Engineer: This site on a DUF551 domain-containing protein from Hyphomicrobiales mixes aromatic and methionine side chains with acidic ones. How does a nanobody cover the greasy parts while accommodating the charges?

The target is MSDVGMITTVTDACVFVRQWFGWADELAGGPITAPFEVPDAIKCVNRQLGKLWLPNHDLPEPEVDLFSVQDRLVSPHCFEQDADGVVAAIWENQYVWGCGFKPSTGSQLWVSGDWPDAQSDMGAWRPTPDRVDTPIIFVLLANMMWASEMSEMDDADKRPTGIDRPLWRVGPWHGFDGFWINDARDIIRMQGLGWGLTAWRT

The starting nanobody, numbered sequentially along its chain, is QVQLQESGGGLVQAGGSLRLSCAASGNIDTPYLMGWYRQAPGKEREFVAAITINLKIYYADSVKGRFTISRDNAKNTVYLQMNSLKPEDTAVYYCASDMAYYWGQGTQVTVSS

In silico complex, binder last:
Amino acid sequence: MSDVGMITTVTDACVFVRQWFGWADELAGGPITAPFEVPDAIKCVNRQLGKLWLPNHDLPEPEVDLFSVQDRLVSPHCFEQDADGVVAAIWENQYVWGCGFKPSTGSQLWVSGDWPDAQSDMGAWRPTPDRVDTPIIFVLLANMMWASEMSEMDDADKRPTGIDRPLWRVGPWHGFDGFWINDARDIIRMQGLGWGLTAWRT
Amino acid sequence: QVQLQESGGGLVQAGGSLRLSCAASGNIDTPYLMGWYRQAPGKEREFVAAITINLKIYYADSVKGRFTISRDNAKNTVYLQMNSLKPEDTAVYYCASDMAYYWGQGTQVTVSS
């Protein structure tokens, strides 16, 4: 097993989320009609899961609010450029920080608000050396866990035995250090400083 | 930006009850997760209980059956009803929002034997 975990791409994350909820088919969204280039990561989410952004009565069971149960992954059908040419793609649950992209810089991550390395007013965007893919994977996996019917919370140092395989690894990021999975791939753990959430499939 | 203010702590005899409250202000939207942690002297802070905006509830094993968490989303307020209190429950109780992004200043609960 790689130290980087089972998930290394946005596609991997989307496929894992579909498998977690028992959704066999791609849940394709409608065409992205934004008048600007959209990063490949967002096109991937739209192809794999984008039906969940649409008002649609044919949604798969279980129905979950994957894109906004906690932090919000903005629908590409609602994308707007601001005065600086930045498009918001993610808003933190309380709008303390945001993630976005500028079409002219491709997949480069732009950030706004309070971050460990800098603070700014919301809507004051700055580029980073990271890719927009990273926070997209985070929100997909975190929201998958918050949307899971079966879960428990405890202290971070009480991670249950046997949930030791890396699912997705990221360095310290807003008090979070990764996602872990058991061998049977039916129990997942996320943890930050002082807390842990464990979720399992039913 | 989010401010959390606890109240309701105090001194109580073993077997007694207390009700803690925590009001959030300065939030743009209703907080997804609100919860309680506690820290006894000389110990690390530990998880007690949490409740989501959709009223899904989590408890530490040590308080299950004795403590009840609830929330009023319209008031952005979370409550902790603590029954059958034990001396081991003595601690400063902290309100936290959104997985500990925001913390209150804490309220002291002292359980005498």
């Amino acid at each position: 097993m790689s130290d980087v975990g089972m998930i290394t791409t946005v596609t991997d994350a989307c496929v894992f989320v579909r498998q977690w909820f028992g959704w066999a088919d791609e849940l394709a969204g409608g065409p992205i009609t934004a008048p600007f280039e959209v990063p490949d990561a967002i096109k991937c989410v739209n192809r794999q899961l984008g039906k969940l952004w649409l008002p649609n009565h044919d949604l798969p069971e279980p129905e979950v609010d994957l894109f906004s149960v906690q932090d919000r992954l903005v629908s590409p059908h609602c994308f707007e450029q601001d005065a600086d040419g930045v498009v918001a793609a993610i808003w933190e649950n309380q709008y303390v920080w945001g993630c976005g992209f500028k079409p002219s810089t491709g997949s480069q991550l732009w950030v706004s608000g309070d971050w460990p390395d800098a603070q700014s007013d919301m809507g004051a965007w700055r580029p980073t050396p990271d890719r927009v893919d990273t926070p997209i994977i985070f929100v997909l996996l975190a929201n998958m866990m918050w949307a899971s019917e079966m879960s428990e919370m405890d202290d971070a140092d009480k991670r249950p035995t046997g949930i030791d395989r890396p699912l997705w690894r990221v360095g310290p990021w807003h008090g979070f250090d990764g996602f872990w999975i058991n061998d049977a791939r039916d129990i997942i753990r996320m943890q930050g400083l002082g807390w842990g959430l464990t979720a399992w499939r039913t | 930006q989010v401010q959390l203010q606890e109240s309701g702590g105090g001194l109580v005899q073993a077997g007694g009850s207390l009700r803690l409250s925590c009001a959030a202000s300065g939030n743009i939207d209703t907080p997804y997760l609100m919860g309680w942690y506690r820290q006894a002297p000389g110990k690390e802070r530990e998880f007690v209980a949490a409740i989501t905006i959709n009223l899904k509830i989590y408890y530490a094993d040590s308080v299950k059956g004795r403590f009840t968490i609830s929330r009023d989303n319209a008031k952005n307020t979370v409550y902790l009803q603590m029954n059958s209190l034990k001396p081991e429950d003595t601690a400063v109780y902290y309100c936290a929002s959104d997985m500990a992004y925001y913390w209150g200043q804490g309220t002291q609960v002292t359980v005498s034997s």

Analyst: Every structure and binding outcome here is computed, not measured.

Engineer: Would Lys56→Arg, in the binder's CDR2, disrupt binding?

Analyst: Yes, predicted binding weakens. Lysine hydrogen-bonds to the target's Ser151 and the backbone of Ser148 and Glu149. Arginine keeps those bonds and adds packing against Glu149, so the contacts don't explain the loss.

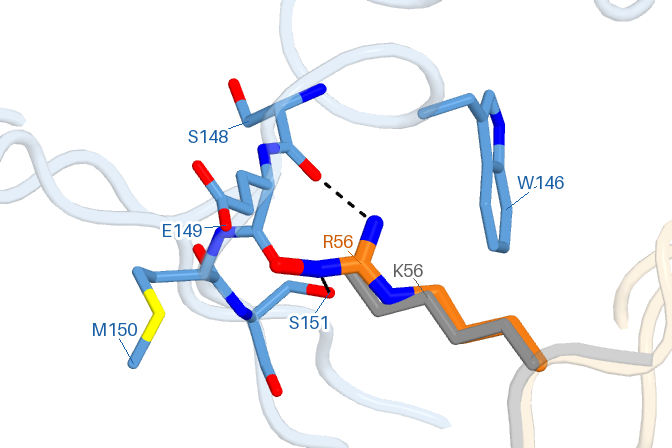
Lys56→Arg near Ser148, Glu149 and Ser151, with the old side chain gray, the new one orange and target residues blue. Dashes in these pictures mark polar contacts in a single prediction; only those that persist from model to model count as bonds in the text.

Engineer: Would Tyr58→Leu, also in CDR2, bind any differently?

Analyst: Yes, far more weakly in the prediction. Tyrosine lies against the target's Trp146, Ser151, Glu152, Met153 and Leu197, and hydrogen-bonds to Ser151. The mutant has no reliable binding orientation, perhaps because branched leucine cannot cover that surface as a flat ring does.

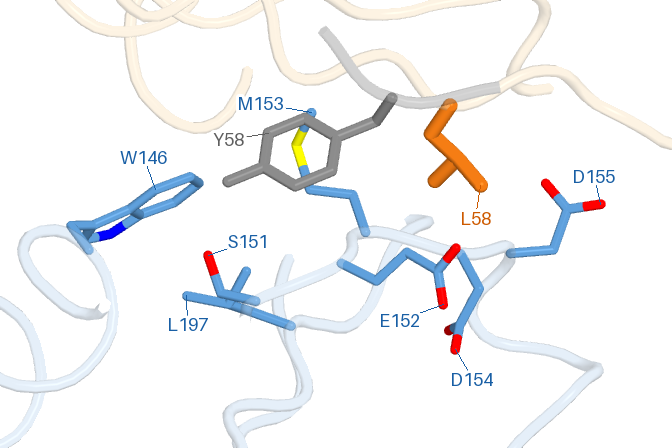
Tyr58→Leu among the target's Trp146, Ser151, Glu152, Met153 and Leu197.

Engineer: Is Lys56→Asn an upgrade?

Analyst: No, a large predicted downgrade, with no dependable placement on the target. Asparagine is shorter and neutral, and probably cannot reach the target backbone that lysine engages. Arginine's result suggests that reach and charge aren't the whole story.

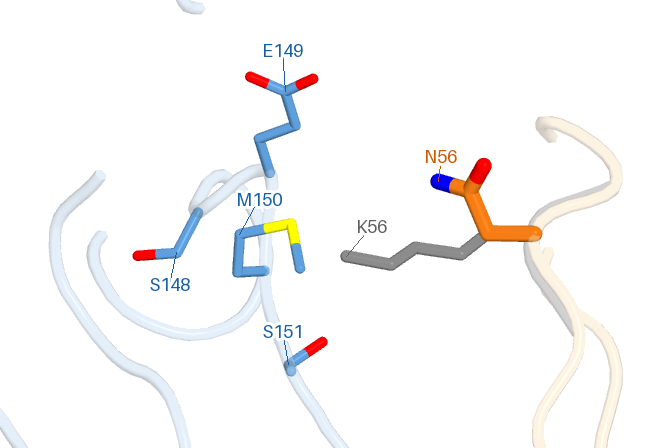
Lys56→Asn laid onto the earlier design's pose, near the target's Ser148, Glu149 and Ser151.

Engineer: Which way does Tyr102→Thr, in CDR3, move binding?

Analyst: Downward, as modelled. Tyrosine rests against the target's Val96, whereas threonine makes no lasting contact. The smaller side chain probably leaves that hydrophobic spot uncovered.

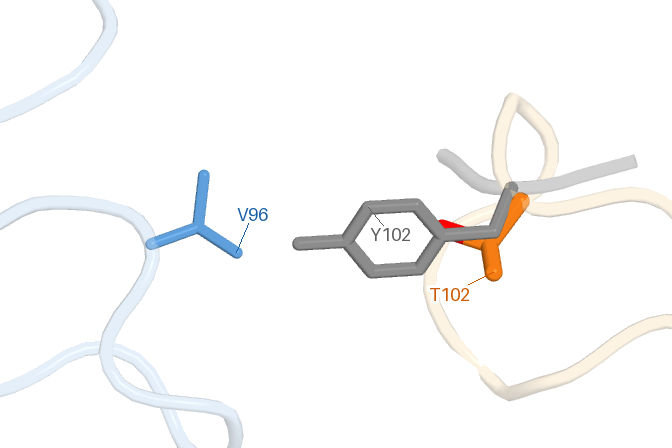
Tyr102→Thr beside the target's Val96.

Engineer: Would Tyr58→Met disrupt binding?

Analyst: Yes, severely, in the prediction. The ring's packing around the target's Trp146 and Met153 gives way to an uncertain complex. Methionine is flexible as well as greasy, so hydrophobicity alone seems insufficient here.

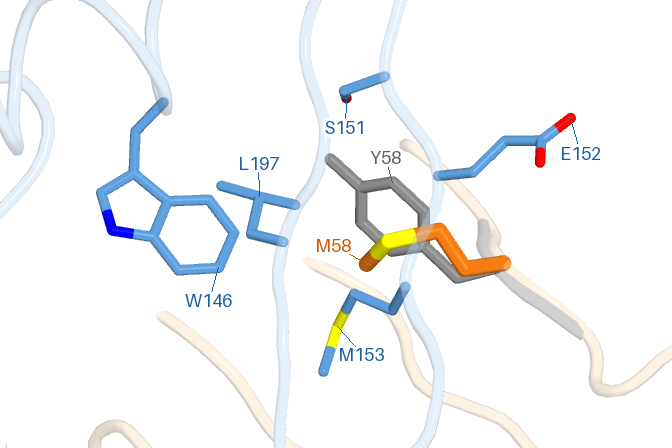
Tyr58→Met laid onto the earlier design's pose, near the target's Trp146, Ser151 and Met153.

Engineer: Would Asn54→Gly, in CDR2, bind any differently?

Analyst: Yes, more strongly in the model, and this mutant becomes the working design. Neither residue holds a contact with the target, so the interface offers no direct explanation. Glycine permits unusual backbone angles and may ease the loop's turn.

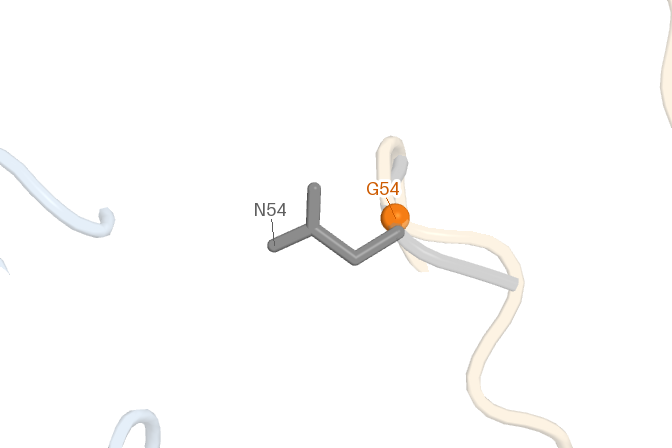
Asn54→Gly, with no target residue close enough to be drawn.

Engineer: Is Tyr32→Met, in CDR1, an upgrade on that?

Analyst: No, a steep predicted downgrade. Tyrosine nestles against the target's Val69, Gln70 and Trp146, while its backbone hydrogen-bonds to Asn93. The mutant cannot be placed with confidence, suggesting that the rigid ring helps seat this loop.

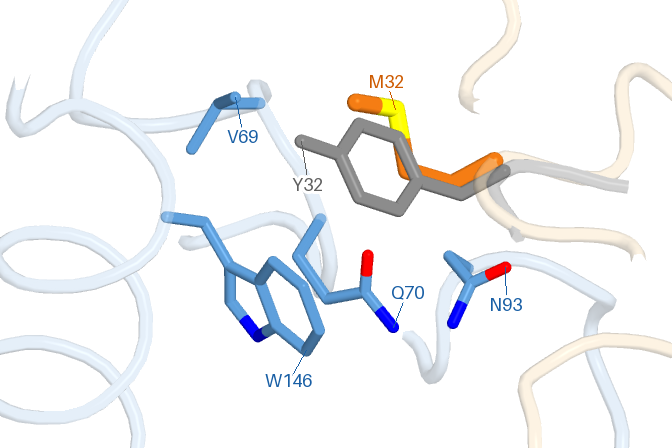
Tyr32→Met among the target's Val69, Gln70, Asn93 and Trp146.

Engineer: Which direction does its neighbor's substitution, Pro31→Glu, take binding?

Analyst: Sharply downward, by prediction, leaving no trustworthy binding arrangement. Proline only grazes the target's Asn93 and Gln94, so lost contact explains little. It may hold CDR1 in shape, or glutamate may be unwelcome on an acidic target.

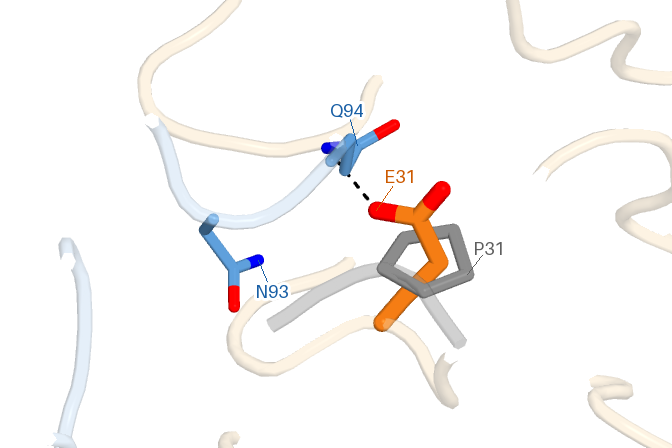
Pro31→Glu beside the target's Asn93 and Gln94.

Engineer: Would Ala50→Pro, in CDR2, disrupt binding?

Analyst: Yes, predicted binding falls greatly. Both residues touch the target's Met153, but the binder's Leu33 loses that partner, Lys56 loses its bond to Ser148, and Met99 loses its backbone bond to Trp195. Proline, lacking an amide hydrogen, may distort the strand and shift the binding face.

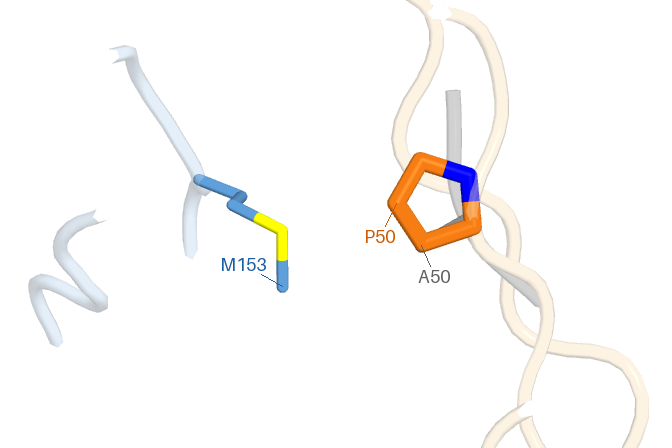
Ala50→Pro beside the target's Met153.

Engineer: Would Asp98→Gly, in CDR3, bind any differently?

Analyst: Yes, more strongly as computed, so it joins the working design. Aspartate touches the target's Gln94 but sits near negatively charged Glu92. Glycine just brushes Gln94, which gains a hydrogen bond from the binder's Ser97. Relief of repulsion plausibly outweighs the losses in CDR1, where Ile28 leaves the target's Tyr95, and Asp29 and Thr30 give up backbone bonds to Gln94.

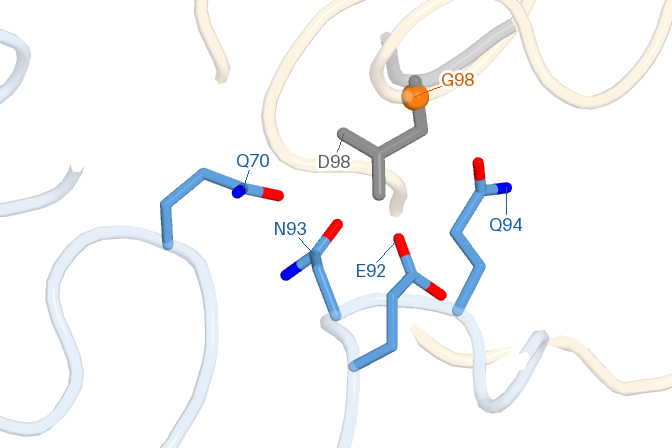
Asp98→Gly near the target's Gln70, Glu92, Asn93 and Gln94.

Engineer: Is Ile28→Lys, in CDR1, an upgrade?

Analyst: Yes, a predicted upgrade, and it is carried forward. Isoleucine now has no stable contact, while lysine lies against the target's Tyr95, although the binder's Met99 loses touch with Phe176. Lysine's long chain may reach the ring more easily, and its charge may suit the acidic target.

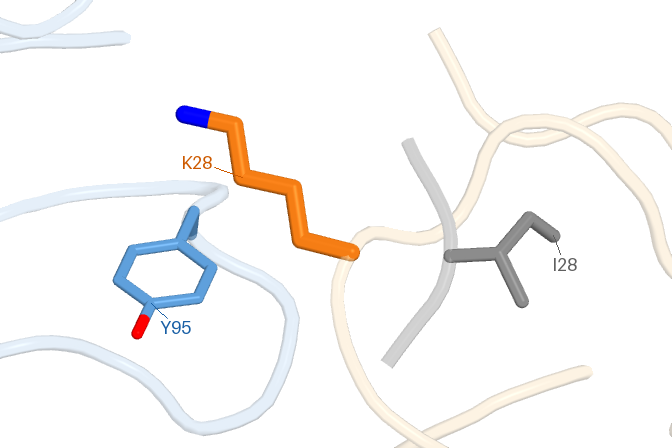
Ile28→Lys beside the target's Tyr95.

Engineer: Which way does binding go with Tyr32→His?

Analyst: Downward, in the prediction. Histidine retains the packing on the target's Val69, Gln70 and Trp146 and the backbone bond to Asn93. However, tyrosine in the working design also hydrogen-bonds to Trp146's backbone, and histidine bonds to Val69's instead. A smaller, more polar ring seems only a partial replacement.

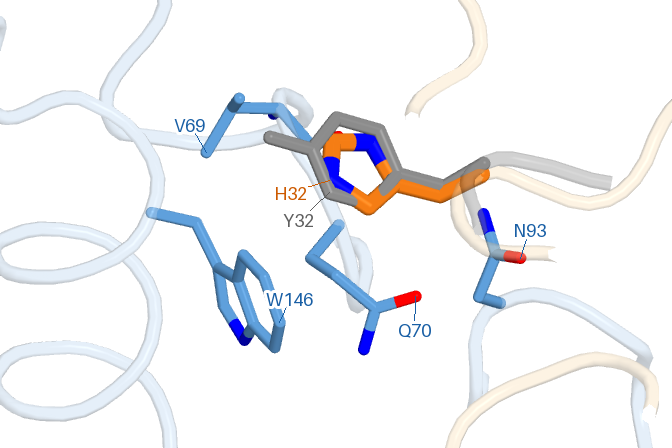
Tyr32→His among the target's Val69, Gln70, Asn93 and Trp146.

Engineer: Would Leu33→Phe, next along CDR1, disrupt binding?

Analyst: Yes, modelled binding is much weaker. Both side chains meet the target's Trp146 and Met153, but the binder's Met99 loses its backbone bond to Trp195. The bulkier ring may wedge the surfaces apart.

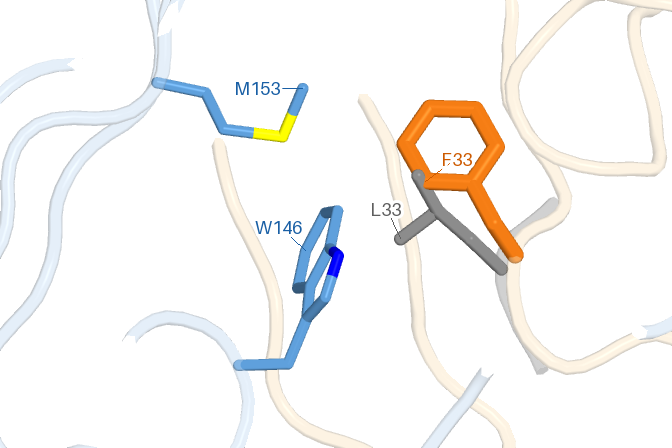
Leu33→Phe against the target's Trp146 and Met153.

Engineer: Would Tyr58→Phe bind any differently?

Analyst: No, the prediction is essentially unchanged, and the working design keeps tyrosine. Phenylalanine covers the same target residues without the hydrogen bond to Ser151, while the binder's Asn27 gains one to Gln94. Set beside leucine and methionine, this suggests that the ring matters more than the hydroxyl.

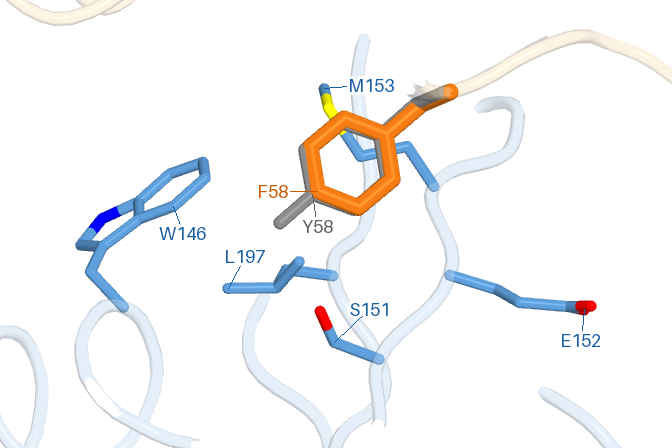
Tyr58→Phe among the target's Trp146, Ser151, Glu152, Met153 and Leu197.

Engineer: Is Tyr58→Arg an upgrade?

Analyst: No, a major predicted downgrade, with no convincing docked arrangement. Despite the target's nearby Glu152, a flexible, charged chain apparently cannot replace an aromatic ring against Trp146, Met153 and Leu197.

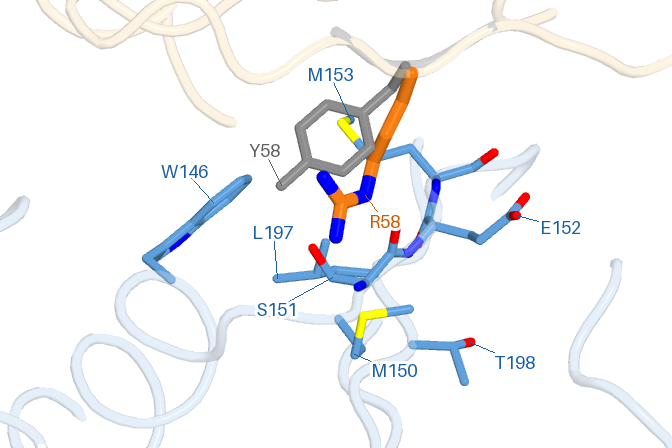
Tyr58→Arg laid onto the earlier design's pose, near the target's Trp146, Glu152, Met153 and Leu197.

Engineer: Which design comes out best overall?

Analyst: The one with Ile28→Lys + Asn54→Gly + Asp98→Gly. It is predicted to bind far better than the start, with a confidently modelled interface.

Its sequence is QVQLQESGGGLVQAGGSLRLSCAASGNKDTPYLMGWYRQAPGKEREFVAAITIGLKIYYADSVKGRFTISRDNAKNTVYLQMNSLKPEDTAVYYCASGMAYYWGQGTQVTVSS

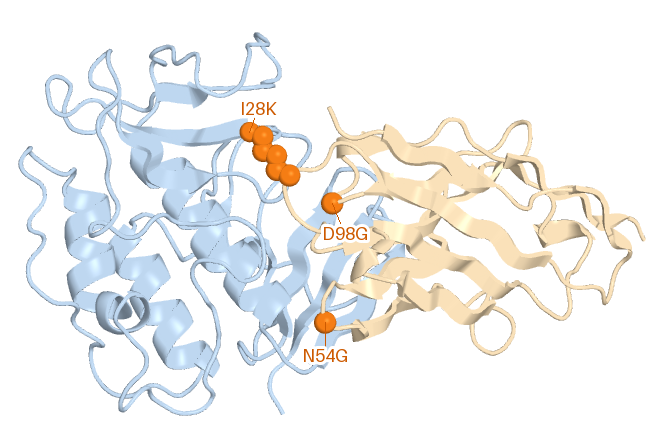
The final complex, with the target pale blue, the binder pale orange and side chains that differ from the start as orange spheres.

Engineer: So what does this target want from a binder?

Analyst: The predictions favor a close hydrophobic fit around the target's Trp146 and Met153. On the binder, that means tyrosine at 32, tyrosine or phenylalanine at 58, and leucine at 33. Around that core, they favor Lys56 for hydrogen bonding, Lys28 against the target's Tyr95, Tyr102 against its Val96, proline at 31, and glycine at 54 and 98. The binder's Phe47, Met99 and Tyr101 also make broad contact, though no substitution tests them.

The predictions argue against non-aromatic residues at 32 or 58, extra bulk at 33, proline at 50, arginine or asparagine at 56, and acidic side chains at 31 or 98. Positive charge is not automatically favored on this acidic surface, where each side chain's shape also appears to matter.